# Antibody mutations against an FMN-binding protein

The target is an FMN-binding protein from Paraclostridium.

Target sequence: MKNLVGKAKELKIKKIDTSYFSHLDDGIYEGEYTINPVSVKVSLEIKESKIRNIKIISHDKGLGGKAEKITADVIDAQSLDVDVVSGATVSSKCILKSIENALIK

Starting antibody Fv, numbered sequentially along each chain: VH: QVQLQQSGAEVKKPGESLKISCEASGYSFTDHWIGWVRQMPGKGLEWMGIIDPKNSETRYSPPFQGQVTITADRSITTAYLEWSSLKASDTAMYYCARVTGSPDFFSFDPWGQGTLVTVSS VL: DIQMTQSPDSLAVSLGERATINCESSQTLQRYPNQLPAVAWYQQKPGQPPKLLISWAKTLASGVPDRFSGSGSGTSFTLTISSLQAEDVAVYYCQQSYNGRATFGQGTRLEIK

All structures and binding effects described here come from computation rather than experiment.

## Heavy-chain G101D

Heavy-chain Gly101, in CDR-H3, only grazes target Lys47. With G101D, the modelled interface deteriorates sharply, and the starting design remains the template. The variant has no reliable pose to inspect. An acid near a lysine looks attractive, but target Glu45 is also nearby, and the loop may need glycine's small size or flexibility.

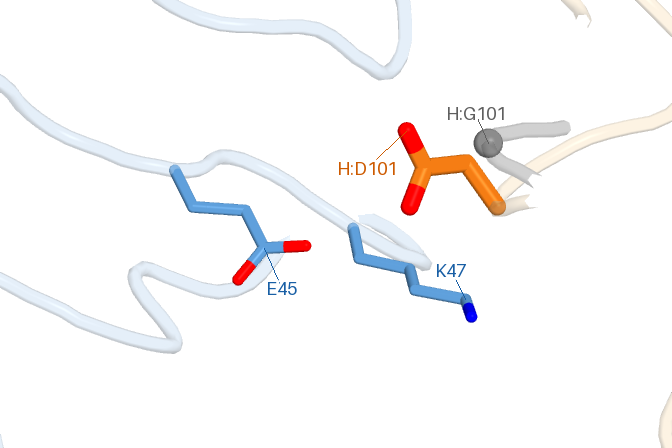
Heavy-chain G101D is laid onto the template's pose near target Glu45 and Lys47, with the old side chain gray, the new one orange and target residues blue. Dashes in these pictures mark polar contacts in a single prediction; only those that persist from model to model count as bonds in the text.

## Light-chain Y32Q and N34Y

In CDR-L1, light-chain Tyr32 hydrogen-bonds to the backbone of target His23 and packs against Asp25, Tyr29 and Lys105. Light-chain Asn34 pairs backbones with target Glu30, hydrogen-bonds to the backbones of Asn101 and Ile104, and touches Ala102.

Together, Y32Q and N34Y are predicted to impair binding severely, and no convincing pose emerges. Tyrosine may be too bulky for asparagine's polar niche, though either mutation could be responsible.

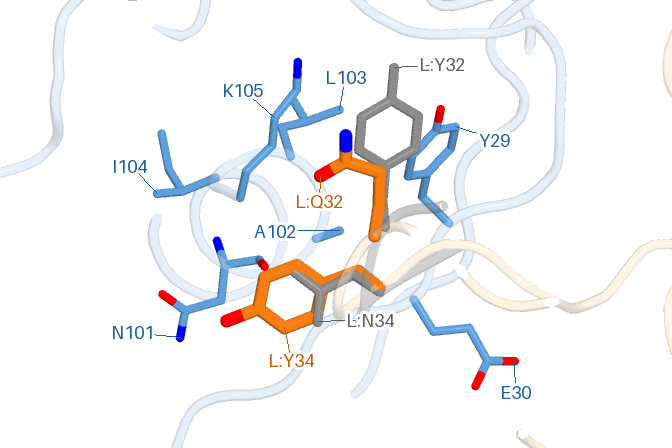
Light-chain Y32Q and N34Y are overlaid on the template's pose near target Tyr29, Glu30, Asn101 and Lys105.

## Heavy-chain G101A and S102D

This pair changes heavy-chain Gly101, at the edge of target Lys47, and Ser102, which rests on target Asp26. The variant underperforms badly in silico, and its placement is uncertain. Aspartate could repel Asp26 and alanine could constrain the loop, but the two effects cannot be separated.

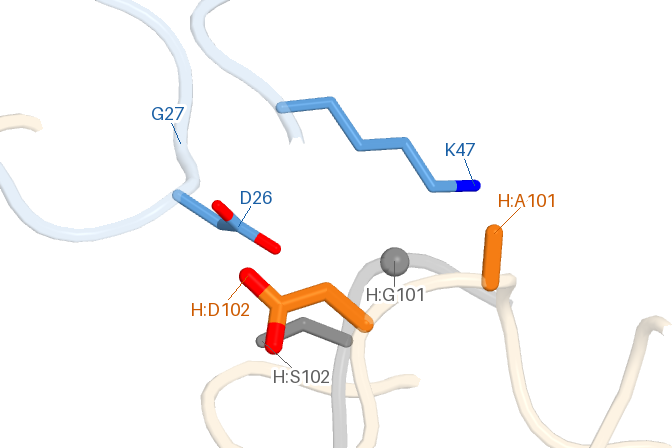
Heavy-chain G101A and S102D are superimposed on the template's pose beside target Asp26, Gly27 and Lys47.

## Heavy-chain P103K and light-chain Y32N

Heavy-chain Pro103 has no lasting contact with the target, while light-chain Tyr32 touches target His23, Asp25, Tyr29 and Lys105. The predicted effect of P103K with Y32N is positive, and this variant becomes the template.

Heavy-chain Lys103 makes no stable contact either, and light-chain Asn32 keeps only the packing on target Tyr29. These contacts do not explain the gain. The loops may settle differently, or extra positive charge may suit this acidic surface, but neither mutation can be credited alone.

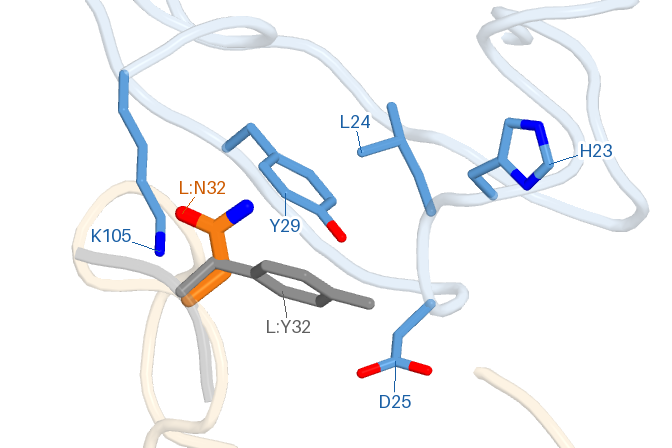
Light-chain Y32N is shown with target His23, Asp25, Tyr29 and Lys105.

## Heavy-chain F105I and light-chain L36K

Heavy-chain Phe105 packs against target Asp25. Light-chain Leu36 forms a backbone hydrogen bond with target Ile28 and lies against Ile28 and Glu30. Under F105I and L36K, the modelled interface deteriorates greatly, leaving no trustworthy pose. Lysine could in principle pair with Glu30, but it may be a poor cover for hydrophobic Ile28. Losing the phenylalanine ring may also matter.

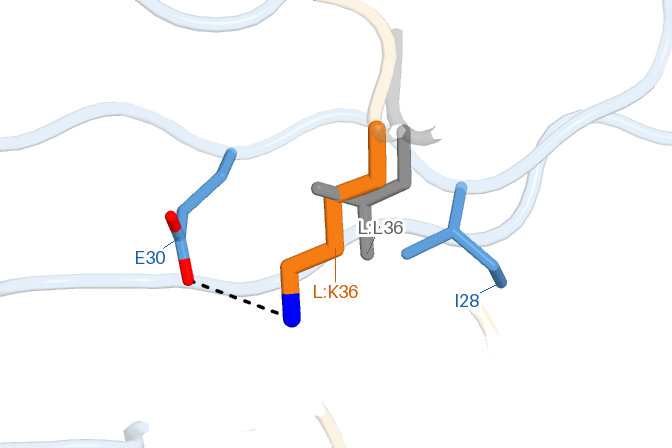
Light-chain L36K appears beside target Ile28 and Glu30.

## Heavy-chain S102F

S102F puts a large ring in place of heavy-chain Ser102, which touches target Asp26. The predicted effect is strongly negative.

The ring reaches target Asp26, Gly27, Glu45 and Lys47, but heavy-chain Phe105 loses target Asp25 and light-chain Asn32 loses target Tyr29. A bulky hydrophobic group on this charged patch probably displaces its neighbors, so touching more of the target need not help.

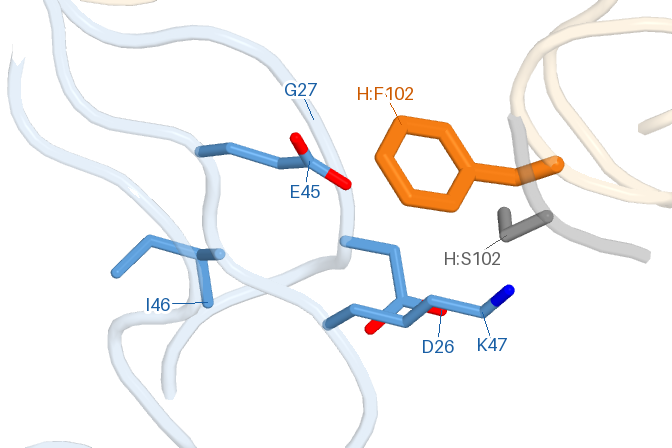
Heavy-chain S102F is drawn among target Asp26, Gly27, Glu45 and Lys47.

## Heavy-chain G101R

In the current template, the backbone of heavy-chain Gly101 hydrogen-bonds to target Lys47. G101R is predicted to impair binding. The arginine only brushes Lys47, the hydrogen bond is gone, and light-chain Asn32 slips off target Tyr29. Adding a side chain seems to disturb the backbone's approach.

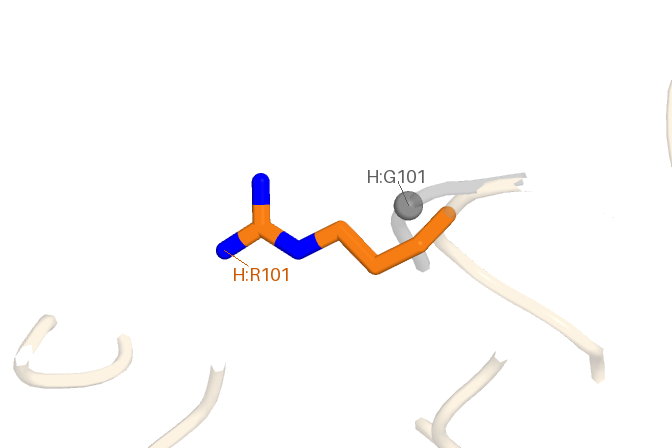
Heavy-chain G101R is shown with no target residue close enough to draw.

## Light-chain Q35R

Light-chain Gln35 hydrogen-bonds to the backbone of target Asp26 and packs on Tyr29. With Q35R, the modelled interface improves, and the mutation joins P103K and Y32N in the template.

Arginine keeps both interactions and adds packing on target Asp25, although light-chain Asn32 loosens from target Tyr29. Its long side chain can lie along the aromatic ring, and its charge plausibly suits the two aspartates, even though no salt bridge to it appears.

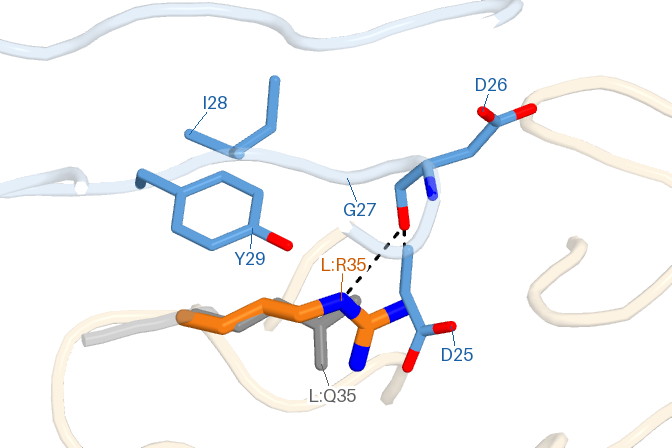
Light-chain Q35R is shown with target Asp25, Asp26 and Tyr29.

## Heavy-chain F105D

F105D replaces the heavy-chain ring that rests on target Asp25. This variant underperforms the template in silico. The new aspartate finds no steady partner, and heavy-chain Gly101 loses its hydrogen bond to target Lys47. A short acid likely offers too little packing and the wrong charge for this loop of the target.

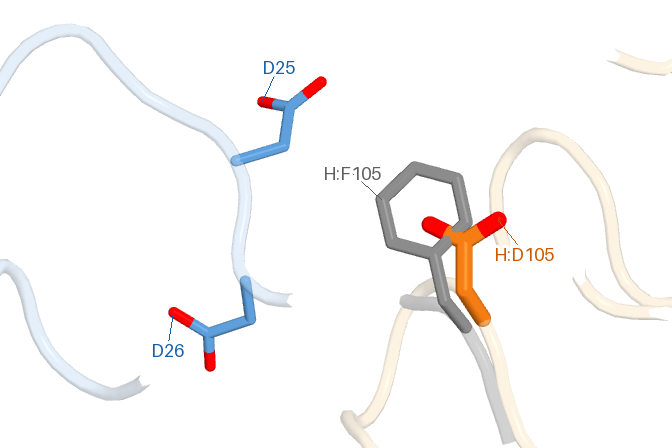
Heavy-chain F105D is drawn near target Asp25 and Asp26.

## Light-chain W56L

Light-chain Trp56, in CDR-L2, covers target Gly27 and Ile28. For W56L, the predicted effect is negative.

Leucine reaches only Ile28, and CDR-H3 rearranges. Heavy-chain Phe105 moves from target Asp25 to Gly27, Gly101 and Ser102 lose their contacts, and Asp104 comes near the like-charged target Asp26. Light-chain Asn32 regains target Tyr29, evidently too little to compensate. Tryptophan's broad face probably fills the space above Gly27 and helps hold CDR-H3 in place.

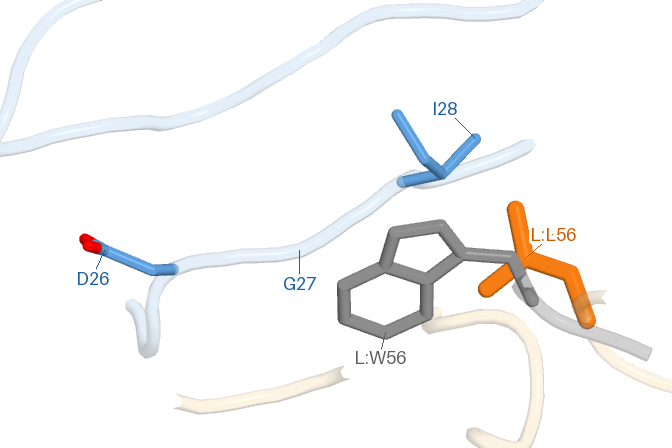
Light-chain W56L appears with target Asp26, Gly27 and Ile28.

## Heavy-chain S102F with light-chain Arg35 present

Heavy-chain Ser102 still sits against target Asp26 in the updated template. Here S102F is predicted to impair binding greatly. The ring makes the same contacts as before, while heavy-chain Gly101 loses target Lys47 and Phe105 loses target Asp25. Similar results on two templates suggest that the site cannot comfortably hold this much bulk.

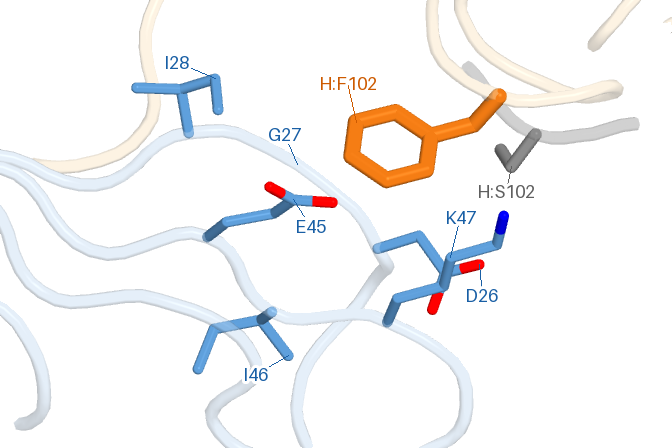
Heavy-chain S102F is shown against target Asp26, Gly27, Glu45 and Lys47.

## Light-chain R35I and L36M

Light-chain Arg35 contacts target Asp25, Asp26 and Tyr29, and Leu36 lies along target Ile28 and Glu30. When R35I and L36M are combined, the modelled interface deteriorates markedly.

Methionine preserves leucine's contacts, and heavy-chain Phe105 gains packing on target Asp26. Isoleucine touches target Gly27 and Tyr29 but gives up Asp25 and the hydrogen bond to Asp26. That points toward R35I as the costlier mutation, though it is not tested alone.

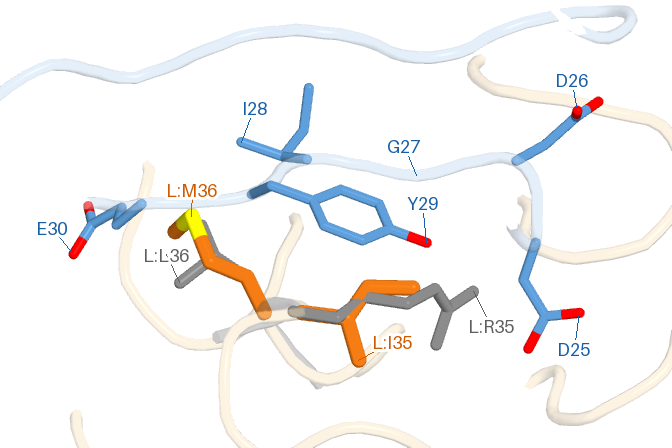
Light-chain R35I and L36M are drawn along target Asp25 through Glu30.

## Heavy-chain G101R with light-chain Arg35 present

G101R now alters the updated template, where heavy-chain Gly101 still bonds to target Lys47 through its backbone. The variant underperforms by a wide margin in silico.

This time arginine forms a salt bridge with target Glu45, light-chain Asn32 packs on target Tyr29, and light-chain Asn34 bonds to the backbone of target Ala102. However, the Lys47 bond disappears and heavy-chain Ser102 leaves target Asp26. The loop's close fit appears to be worth more than the new ion pair.

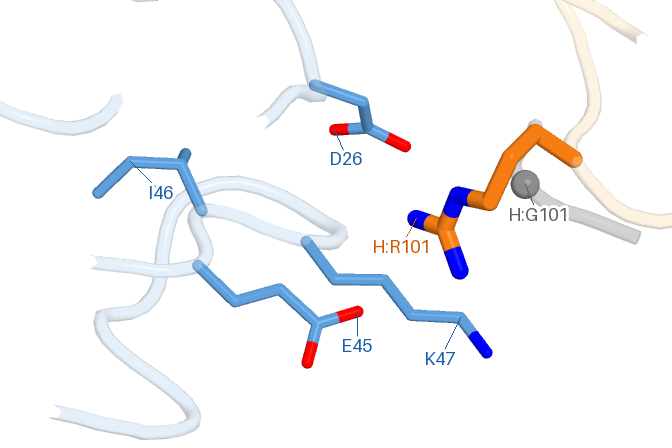
Heavy-chain G101R is shown near target Asp26, Glu45 and Lys47.

## Heavy-chain F105P and light-chain N32Y

Heavy-chain Phe105 leans on target Asp25, while light-chain Asn32 only skims target Tyr29 and Lys105. F105P with N32Y, which restores the original tyrosine, has a negative predicted effect.

The tyrosine packs on and hydrogen-bonds to target Asp25, but proline scarcely reaches target Asp26, and light-chain Asn34 loses target Ala102. Removing the phenylalanine may be costly, as F105D suggests, though the tyrosine could share the blame.

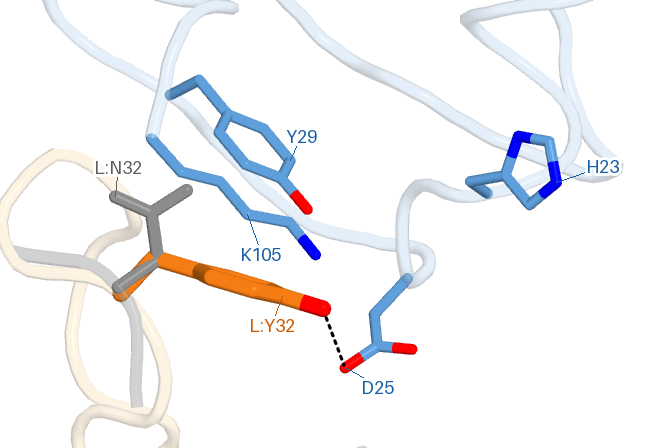
Light-chain N32Y appears with target His23, Asp25, Tyr29 and Lys105.

## Light-chain N34F and R35Q

Light-chain Asn34 bonds to the backbones of target Glu30 and Asn101 and touches Ala102, while Arg35 spans target Asp25, Asp26 and Tyr29. N34F and R35Q together are predicted to impair binding severely.

Phenylalanine packs on target Ala102, Ile104 and Lys105 but makes neither hydrogen bond. Glutamine keeps Asp26 and Tyr29 and loses Asp25, on which light-chain Arg31 now packs. Reversing Q35R presumably costs something, and the lost hydrogen bonds likely add to it.

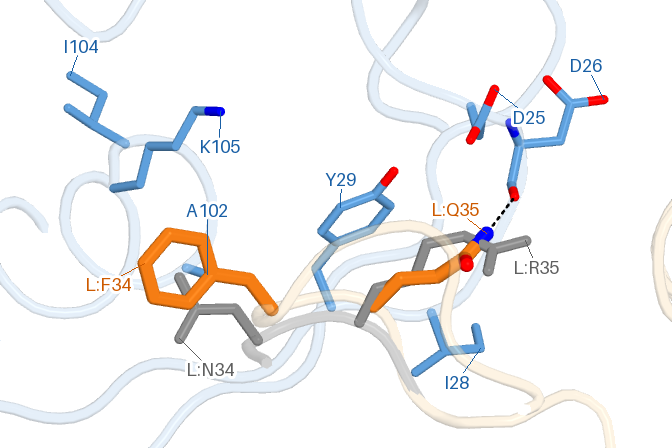
Light-chain N34F and R35Q are shown with target Asp25, Asp26, Tyr29, Ala102, Ile104 and Lys105.

## Light-chain R35G and L36V

These mutations shorten light-chain Arg35, which reaches target Asp25, Asp26 and Tyr29, and Leu36, which covers target Ile28 and Glu30. The modelled interface deteriorates drastically, and the antibody cannot be placed with confidence. Glycine removes a whole side chain and valine has less reach, so the loop probably loses much of its hold on the target's strand.

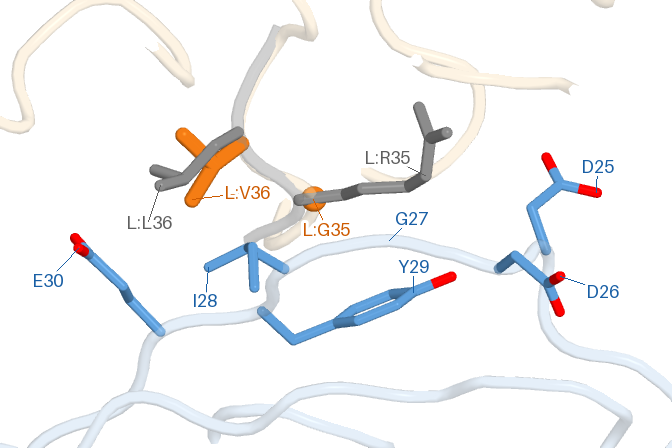
Light-chain R35G and L36V are drawn beside target Asp25 through Glu30.

## Light-chain N32I

Light-chain Asn32 makes only glancing contact with target Tyr29 and Lys105. N32I underperforms in silico. Isoleucine hardly reaches Tyr29, and light-chain Asn34 gains packing on target Lys105. These small changes leave the result unexplained, although asparagine may better suit the loop's shape or its exposure to water.

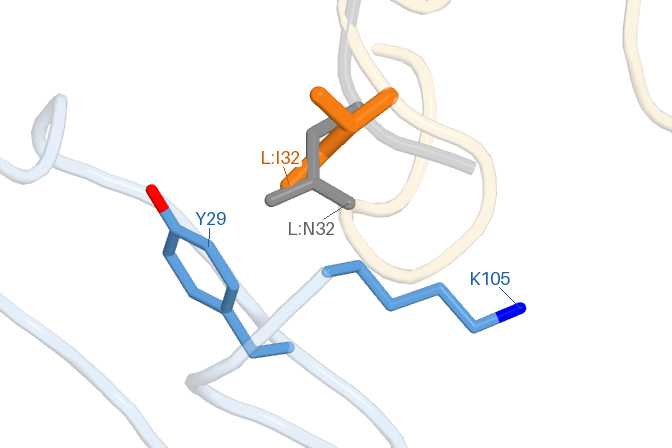
Light-chain N32I is shown near target Tyr29 and Lys105.

## Light-chain R31S and L36P

Light-chain Arg31 forms a salt bridge with target Asp25, and Leu36 pairs backbones with target Ile28. The predicted effect of R31S with L36P is strongly negative, with no dependable pose. Serine lacks the charge for a salt bridge, and proline has no backbone NH to donate to a strand. Either could account for the loss.

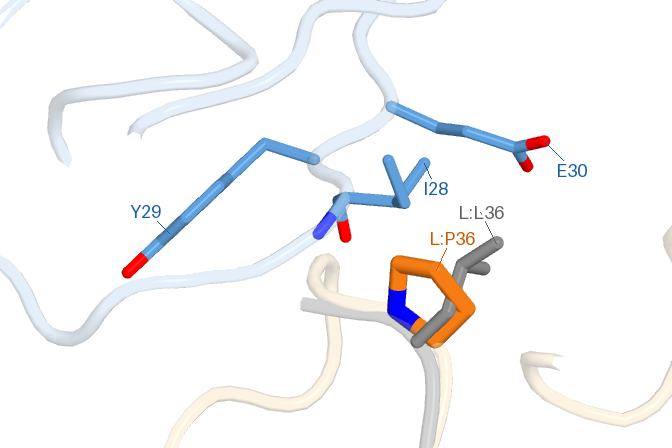
Light-chain L36P is laid onto the template's pose beside target Ile28, Tyr29 and Glu30.

## The final design

The best design carries heavy-chain P103K and light-chain Y32N and Q35R. It greatly outperforms the starting antibody in silico, and its interface is predicted with moderate confidence.

Final sequence: VH: QVQLQQSGAEVKKPGESLKISCEASGYSFTDHWIGWVRQMPGKGLEWMGIIDPKNSETRYSPPFQGQVTITADRSITTAYLEWSSLKASDTAMYYCARVTGSKDFFSFDPWGQGTLVTVSS VL: DIQMTQSPDSLAVSLGERATINCESSQTLQRNPNRLPAVAWYQQKPGQPPKLLISWAKTLASGVPDRFSGSGSGTSFTLTISSLQAEDVAVYYCQQSYNGRATFGQGTRLEIK

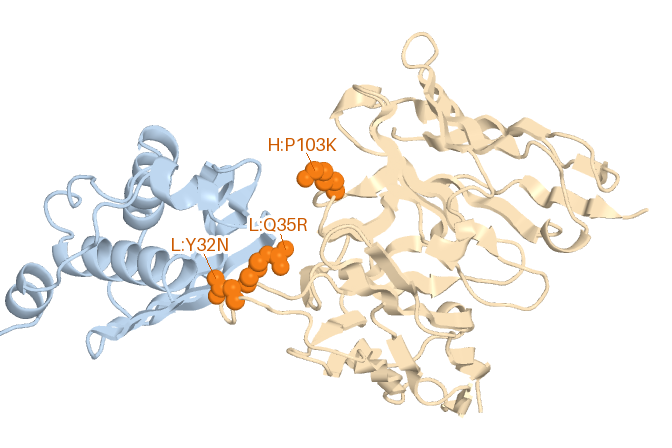
The whole final complex is shown with the target pale blue, the antibody pale orange and the side chains that differ from the start as orange spheres.

## What this target wants from a binder

The predictions favor a CDR-L1 that pairs with the target's strand, through light-chain Asn34 at Glu30 and Leu36 at Ile28. They suggest a small polar side chain at position 34 and a hydrophobic one at 36, although both are only ever mutated alongside another residue. Light-chain Trp56 supplies a broad aromatic cover for target Gly27 and Ile28, and light-chain Lys58 forms a salt bridge with target Glu30, despite lying near target Lys41.

Around target Asp25 and Asp26, the models favor positive charge and packing, supplied by light-chain Arg31 and Arg35 and heavy-chain Phe105. Heavy-chain Gly101 and Ser102 appear to need their small size to fit against target Lys47 and Asp26. Light-chain Asn32 and heavy-chain Lys103 are favored as a pair, with little direct contact.

The predictions argue against new acids in CDR-H3, bulk at heavy-chain positions 101 and 102, smaller replacements for the two aromatic anchors, and added contacts that come at the expense of backbone hydrogen bonds.